Target, an RNA-binding S4 domain-containing protein: MEALRIDKWLWFARFCKSRSLAQHLLAEGGVILNERPVVKASATVRSGDELIFRQGRAWRRVLVLDLGHRRGPAPEAQGLYRELAAPEAATDPWEWPPALPFPTSDSPPGGTRRKP

Starting antibody Fv, numbered sequentially along VH and VL: VH: DVQLQESGPSLVKPSQTLSLTCSVTGDSISSGIWSWIRKFPGNRLEYMGYVDEDGDTGYNPSLKSRISITRDTSKNQYYLDLNSVTTEDTATYYCANNSRDYWGQGTLVTVSA VL: DIVLTQSPATLSVTPGNSVSLSCRASQSIRYALHWYQQKSHESPRLLIKFVNTLESGIPSRFSGSGSGTDFTLSINSVETEDFGMYFCQQDQDDIPTFGGGTKLEIK

Computed backbone of the complex, before any changes:
């Protein structure tokens, strides 16, 4: 298969502990595929795609190298991607990462002046 | 909308294999994750395992040596086989979709000599 | 394995009163906690997902709260249709687990 559901890939790559959590991350708008936000649970990823996603209090930006075939041990999972930037901790948990590669909608999830 | 229906025997003898079918209408089983869950006498629920959109499976570790979940996408059905049953496997067996907002009505399977 | 412990095992209540049901996890599950209702002779019904999000069609008298290891399902002004079993379930890990259930019965 040349495509894999993003929720399954995030689980294979060990960015999410379960597919349920990965599906929840998608539904909250916490995933960007190739400069476009994705929320549909059925959304897929291919080798060569770029993902930006929230992981805990950090944003991750990765290149998808391989789709994988299972959720393996951490060294195997790390082979599925290449970090495109060091993980960035959000200084405000409601704020989008400052280096997004595309225009956001008029209503970003965190806005610029939000409080917890 | 989505409907799930369990079918199979209601009585199985100890040491045999329990085999159940879940028939799905209103959605394709190739589109997501499909589960088997059972409820014992005394109201305890146990998640048994799943088969996903690629045919990959995940099983409860307590059942791993005895359980097999398979599917037939042309019939839009998925299956449970539980080997070497004992009376402790007597339960109501449910099939359910990924988010568990759709369940079958359940089928009681009694394991008795 | 993540164990969910529900208390009390049985809760007797007069319709119109409010109740709270407890679910405690053996380790942090953050927000991966869901609540189900099962009435006699029916299949389980999803009530609340991810701690506090009501499923479509669930009455607003149901609410959820908690985080980490301690979670609560609250029913404001219990109605006769609410009697039955209530289960919590976690899916932080690949294989979900269920709590042992609380039976809500008429006093």
């Amino acid at each position: 298969m040349e495509a894999l559901r993003i929720d399954k890939w995030l689980w294979f790559a060990r960015f999410c502990k379960s597919r349920s959590l990965a599906q929840h991350l998608l539904a909250e708008g916490g995933v960007i595929l190739n400069e476009r936000p994705v929320v549909k649970a059925s959304a897929t990823v291919r080798s060569g795609d770029e993902l930006i996603f929230r992981q805990g209090r950090a944003w991750r930006r990765v290149l998808v190298l391989d789709l994988g075939h299972r959720r393996g041990p951490a060294p195997e999972a790390q082979g599925l991607y290449r970090e495109l930037a060091a993980p960035e901790a959000a200084t405000d948990p409601w704020e989008w990462p400052p280096a997004l590669p595309f225009p956001t909608s008029d209503s970003p999830p965190g806005g610029t002046r939000r409080k917890p | 909308d989505v409907q799930l229906q369990e079918s199979g025997p209601s009585l199985v003898k100890p040491s045999q294999t329990l085999s159940l079918t879940c028939s799905v209408t209103g959605d394709s089983i190739s589109s997501g994750i499909w589960s088997w869950i059972r409820k014992f006498p005394g109201n305890r629920l146990e998640y048994m395992g799943y088969v996903d959109e690629d045919g990959d499976t995940g099983y409860n570790p307590s059942l791993k040596s005895r359980i097999s979940i398979t599917r037939d996408t042309s019939k839009n059905q998925y299956y449970l086989d539980l080997n070497s049953v004992t009376t402790e496997d007597t339960a109501t067996y449910y099939c359910a979709n990924n988010s568990r907002d759709y369940w079958g009505q359940g089928t009681l399977v009694t394991v008795s000599a | 394995d993540i164990v969910l412990t529900q208390s009390p095992a049985t809760l007797s209540v007069t319709p119109g009163n409010s109740v709270s049901l407890s679910c405690r996890a053996s380790q942090s599950i953050r927000y991966a906690l869901h609540w189900y209702q099962q009435k006699s002779h029916e299949s389980p019904r999803l009530l609340i997902k991810f701690v506090n999000t009501l499923e479509s069609g669930i009455p607003s008298r149901f609410s959820g709260s908690g985080s980490g290891t301690d979670f609560t399902l609250s029913i404001n002004s219990v109605e006769t249709e609410d009697f039955g079993m209530y289960f919590c379930q976690q899916d932080q890990d690949d294989i979900p687990t269920f709590g042992g259930g609380t039976k809500l019965e008429i006093k």

Every structure and binding outcome described here is computed rather than measured.

## Round 1

Problem: Is VH Y50D/VL D93L predicted to bind better than the starting design, worse, or the same?

Solution: Far worse. VH Tyr50 only grazes target Trp11, as VL Asp93 does target Lys17 and Ser18, yet the variant cannot be placed reliably. Such light contacts do not explain the loss. The starting design remains the parent, the best design so far.

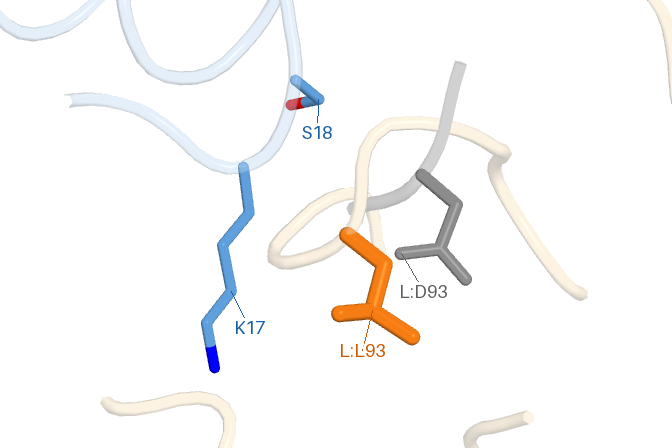
VL D93L beside target Lys17 and Ser18, with the old side chain gray, the new one orange and target residues blue. In every panel, a dashed line is a polar contact in that particular model; the text follows the consensus of the predictions, so the two can differ.

## Round 2

Problem: True or false: with VL Q92D, predicted binding falls below the parent's?

Solution: False; it improves, and the swap is kept. VL Gln92 rests against target Lys17 and makes a backbone hydrogen bond to Ser18, whereas Asp92 only brushes Lys17 and Leu21. A negative charge near the lysine may outweigh the lost contact.

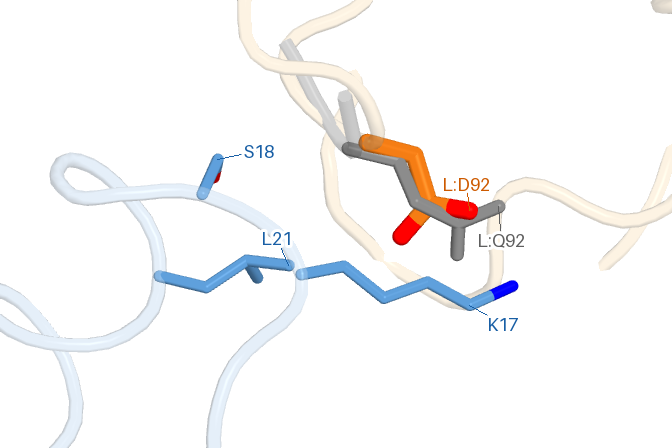
VL Q92D with target Lys17, Ser18 and Leu21.

## Round 3

Problem: How would you summarise the predicted effect of VH I33V/D54S?

Solution: Greatly reduced binding, so the parent stays. Valine, a carbon smaller than VH Ile33, loses most of the packing against target Arg19. VH Ser54 offers target Lys8 a hydrogen bond in place of a salt bridge. Either change could be responsible.

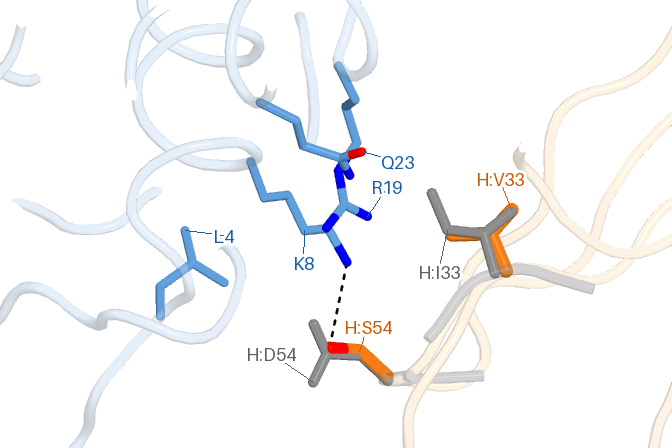
VH I33V/D54S with target Leu4, Lys8, Arg19 and Gln23.

## Round 4

Problem: Does VL F50H undermine the parent's predicted binding?

Solution: Yes, and it is dropped. Like VL Phe50, histidine lies against target His24, and it even adds a hydrogen bond. That bond apparently cannot make up for losing the larger, more hydrophobic ring.

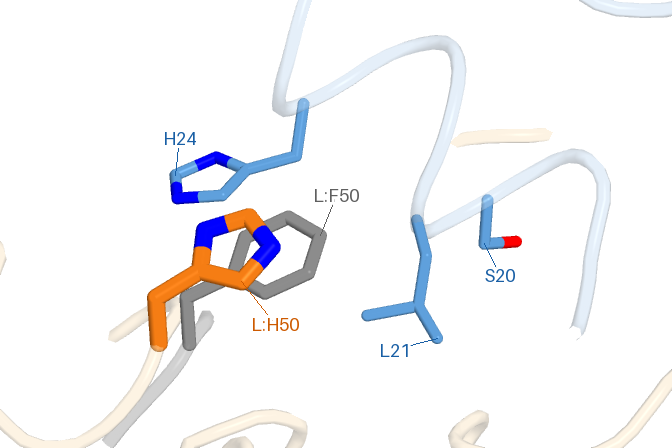
VL F50H with target Ser20, Leu21 and His24.

## Round 5

Problem: Gain, loss or no change from VH D52G/VL D94S?

Solution: A large predicted loss, with no dependable binding geometry, so the parent stands. Glycine removes the VH Asp52 carboxylate that bridges target Lys8 and Arg19, while serine replaces the VL Asp94 that leans on target Trp11. The salt bridges are plausible suspects, but the effects cannot be separated.

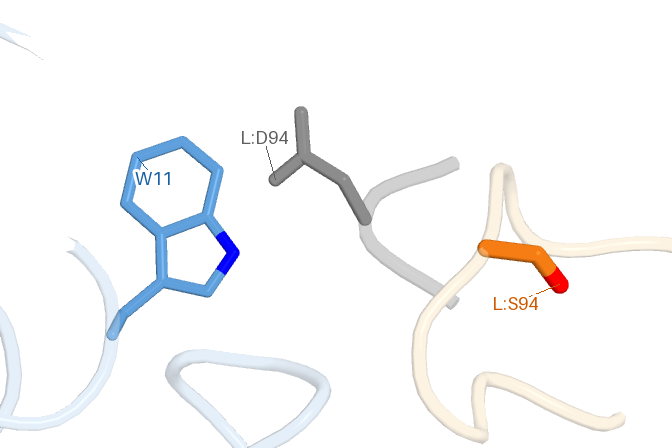
VL D94S, overlaid on the parent's pose, with target Trp11.

## Round 6

Problem: Is VH R100K expected to bind better than the parent, worse, or the same?

Solution: About the same, and it is not adopted. Neither arginine nor lysine at this CDR-H3 position touches the target consistently, and the positive charge is preserved.

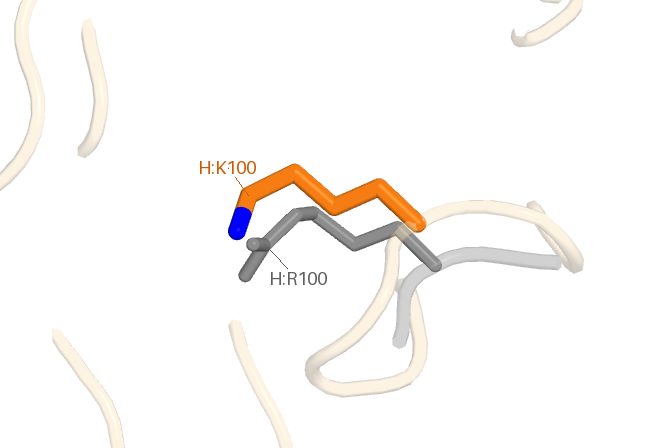
VH R100K, with no target residue near enough to draw.

## Round 7

Problem: True or false: VH I33V/VL F50G is predicted to bind less well than the parent?

Solution: True, by a wide margin, and both swaps are discarded. The variant has no trustworthy placement. Valine trims the side chain lying on target Arg19, and glycine deletes the ring against target His24, probably weakening packing on both chains at once.

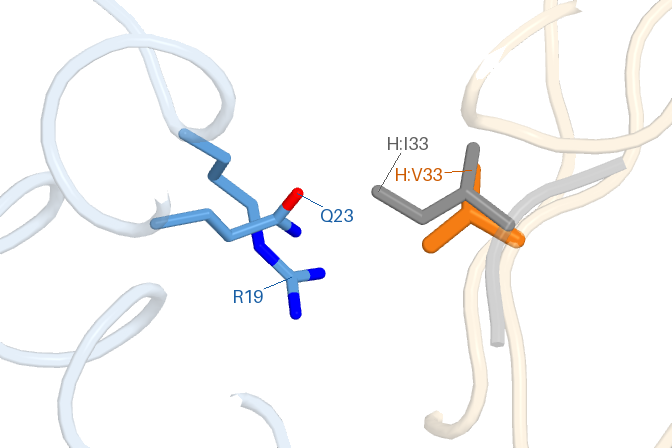
VH I33V, overlaid on the parent's pose, with target Arg19 and Gln23.

## Round 8

Problem: In brief, what does VH I33Q/D56Y do to predicted binding?

Solution: It is essentially unaltered, and the parent stays. VH Gln33 only skims target Arg19. VH Tyr56 gives up a salt bridge to target Lys8 but spreads its ring against Lys8, Trp11, Phe12 and Arg70. The new packing may offset the losses.

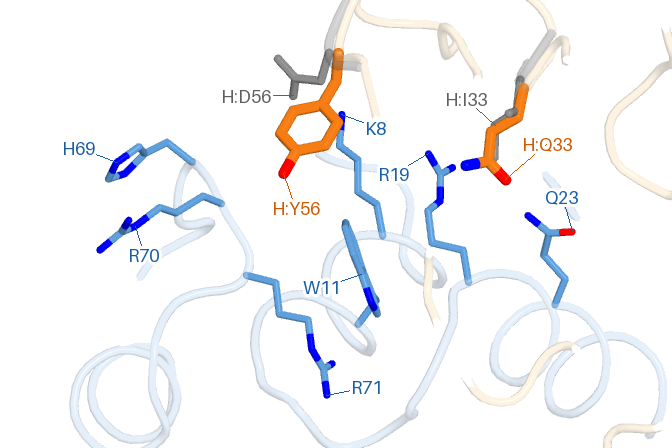
VH I33Q/D56Y with target residues including Lys8, Trp11, Arg19 and Arg70.

## Round 9

Problem: Does VH S31G/VL R30S undermine what the parent does well?

Solution: No, predicted binding improves, and this becomes the parent. VH Gly31 keeps the backbone hydrogen bond to target Arg5. VL Arg30 brushes target Lys17 and Leu21, while Ser30 makes no lasting contact. Removing a positive charge near Lys17 may ease repulsion, though neither swap is tested alone.

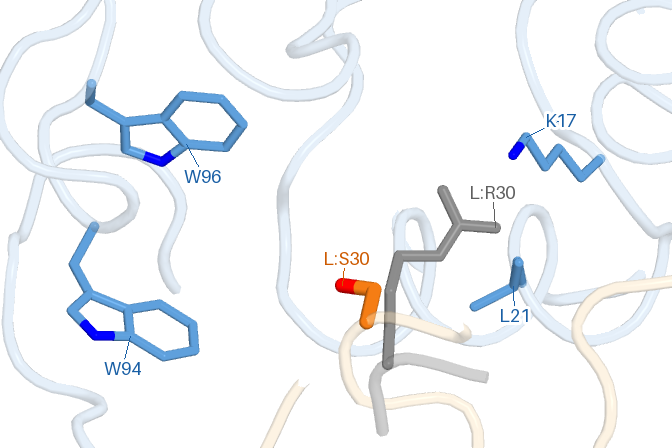
VL R30S with target Lys17, Leu21, Trp94 and Trp96.

## Round 10

Problem: Gain, loss or no change from VH D52Q/N98Y?

Solution: A predicted loss, so neither swap is kept. Neutral VH Gln52 replaces salt bridges to target Lys8 and Arg19 with a hydrogen bond to Arg19. VH Tyr98 trades a hydrogen bond to target Gln23 for packing against Arg19 and Ser20. VH Glu53 no longer sits near the like charge of target Asp7, but any relief seems too small to compensate.

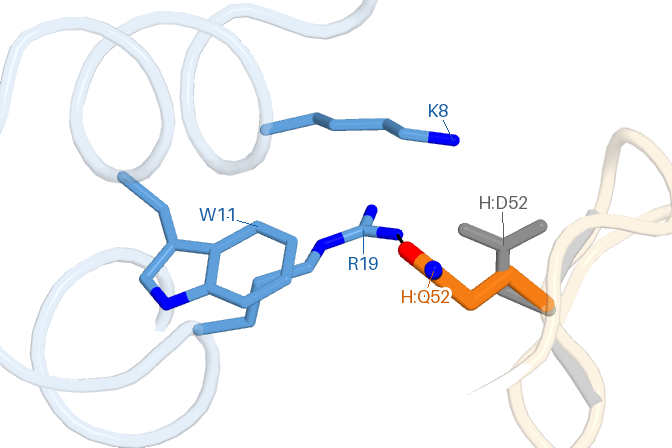
VH D52Q with target Lys8, Trp11 and Arg19.

## Round 11

Problem: Is modelled binding better, worse or the same with VL F50L/D94Y?

Solution: Far worse, and the parent is retained. VL Leu50 still meets target His24, and VL Tyr94 still meets target Trp11. However, the binder shifts and VL Tyr31 loses its contact with His24, suggesting that the new shapes disturb the surrounding fit.

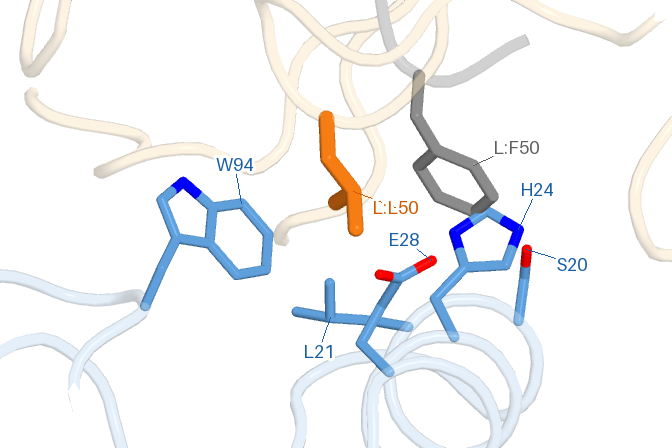
VL F50L with target residues including Ser20, Leu21 and His24.

## Round 12

Problem: True or false: VH I33W lowers predicted binding?

Solution: True, so isoleucine stays. Tryptophan keeps the packing against target Arg19 and also reaches Gln23, so the contacts alone do not explain the decline. The bulky ring may fit this space less comfortably.

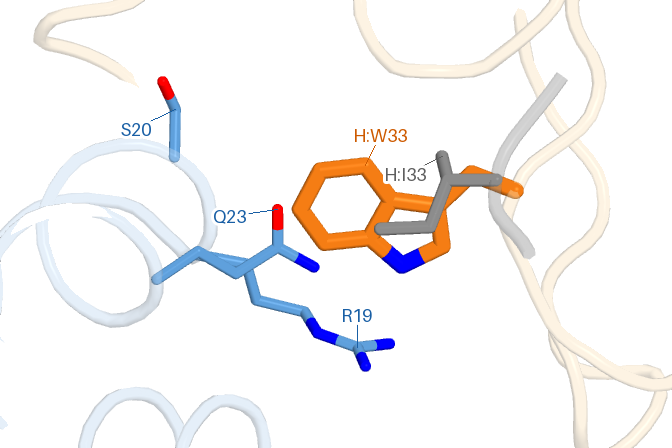
VH I33W with target Arg19, Ser20 and Gln23.

## Round 13

Problem: How would you sum up the computed effect of VH E53Q/VL F50Q?

Solution: Sharply reduced binding, with no reliable pose, and the pair is dropped. VH Gln53 lacks the charge with which Glu53 pairs with target Arg5 and Arg19. VL Gln50 lacks the ring that rests on target His24. Both losses could matter.

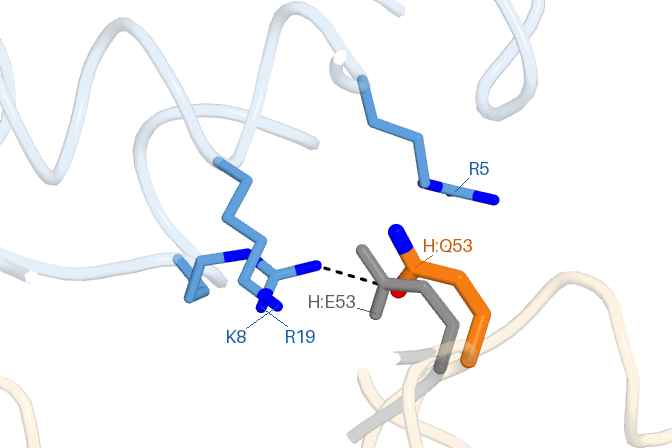
VH E53Q with target Arg5, Lys8 and Arg19.

## Round 14

Problem: Does VL A32L/D94R undermine the parent's predicted binding?

Solution: Yes, severely, so the parent stands. VL Leu32 touches target Leu21 as alanine does, but VL Arg94 loses the contact with target Trp11, and VL Tyr31 comes off target His24. Crowding by leucine or an added positive charge near a basic surface may be to blame.

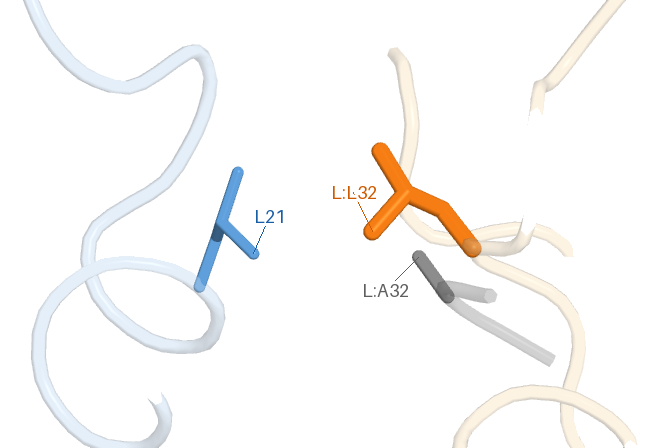
VL A32L with target Leu21.

## Round 15

Problem: Gain, loss or no change from VH S99D/VL D91R?

Solution: A predicted gain, and both swaps carry forward. Where VH Ser99 has no stable contact, Asp99 hydrogen-bonds to target Gln23, taking over from VH Asn98. Despite its reversed charge, VL Arg91 keeps the backbone hydrogen bond to target Ser18, along with the hydrogen bond and packing at Ser20. VL Phe50 now reaches Ser20 too. Neither swap can take sole credit.

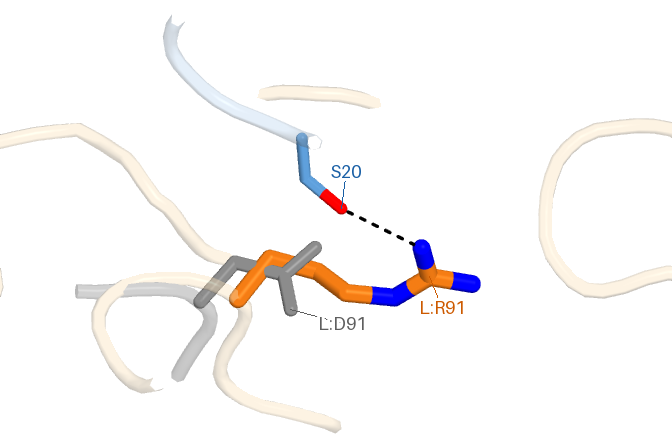
VL D91R with target Ser20.

## Round 16

Problem: Is VL Y31F/D92L predicted to bind better than the parent, worse, or the same?

Solution: About the same, so the parent stays. VL Phe31 covers target Leu21 and His24 without tyrosine's hydroxyl. VL Asp92 by now forms a salt bridge with target Lys17, which Leu92 exchanges for packing there and a backbone hydrogen bond to Ser18. VL Ala32 loses touch with Leu21. These changes may roughly cancel.

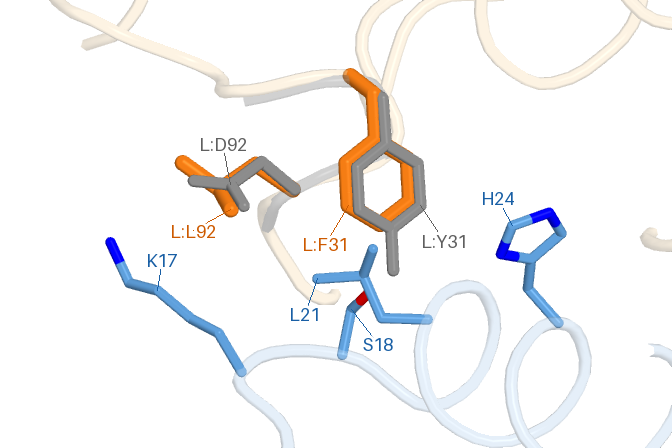
VL Y31F/D92L with target Lys17, Ser18, Leu21 and His24.

## What the target wants

The best design comes from round 15 and carries VH S31G/S99D and VL R30S/D91R/Q92D. It is predicted to bind far better than the start, through a confidently modelled interface.

Final sequence: VH: DVQLQESGPSLVKPSQTLSLTCSVTGDSISGGIWSWIRKFPGNRLEYMGYVDEDGDTGYNPSLKSRISITRDTSKNQYYLDLNSVTTEDTATYYCANNDRDYWGQGTLVTVSA VL: DIVLTQSPATLSVTPGNSVSLSCRASQSISYALHWYQQKSHESPRLLIKFVNTLESGIPSRFSGSGSGTDFTLSINSVETEDFGMYFCQQRDDDIPTFGGGTKLEIK

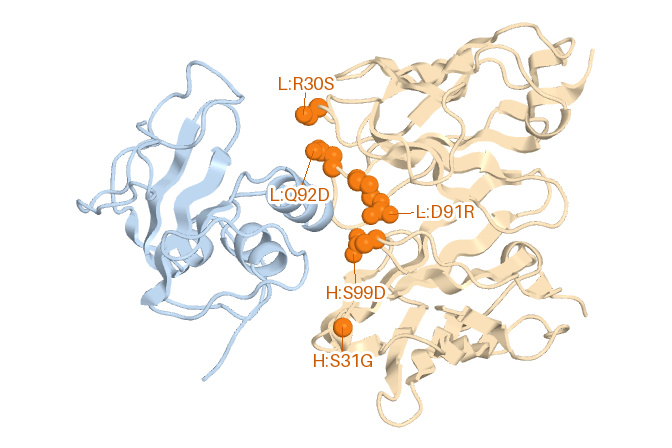
The whole final complex, with the target pale blue, the binder pale orange and side chains that differ from the start as orange spheres.

The predictions favor an acidic CDR-H2, with VH Asp52, Glu53 and Asp54 facing the basic patch of target Arg5, Lys8 and Arg19. Every variant that neutralises one of them fares worse, although each also carries another swap. VH Asp56 looks more flexible, since tyrosine is tolerated there alongside VH I33Q.

For packing, they favor medium-sized, hydrophobic VH Ile33 against target Arg19, the nonpolar ring of VL Phe50 against target Ser20 and His24, and an aromatic residue at VL 31 over target Leu21 and His24. Among polar contacts, they favor VL Asp92 near target Lys17 and, as a pair, VH Asp99 at target Gln23 with VL Arg91 at target Ser18 and Ser20. That arginine shows why charge must be judged position by position.

The predictions argue against stripping charge from VH 52 to 54, putting tryptophan at VH 33, or replacing VL Phe50. On the weaker evidence of paired swaps, they also discourage valine at VH 33, enlarging VL Ala32, and replacing VL Asp94 beside target Trp11.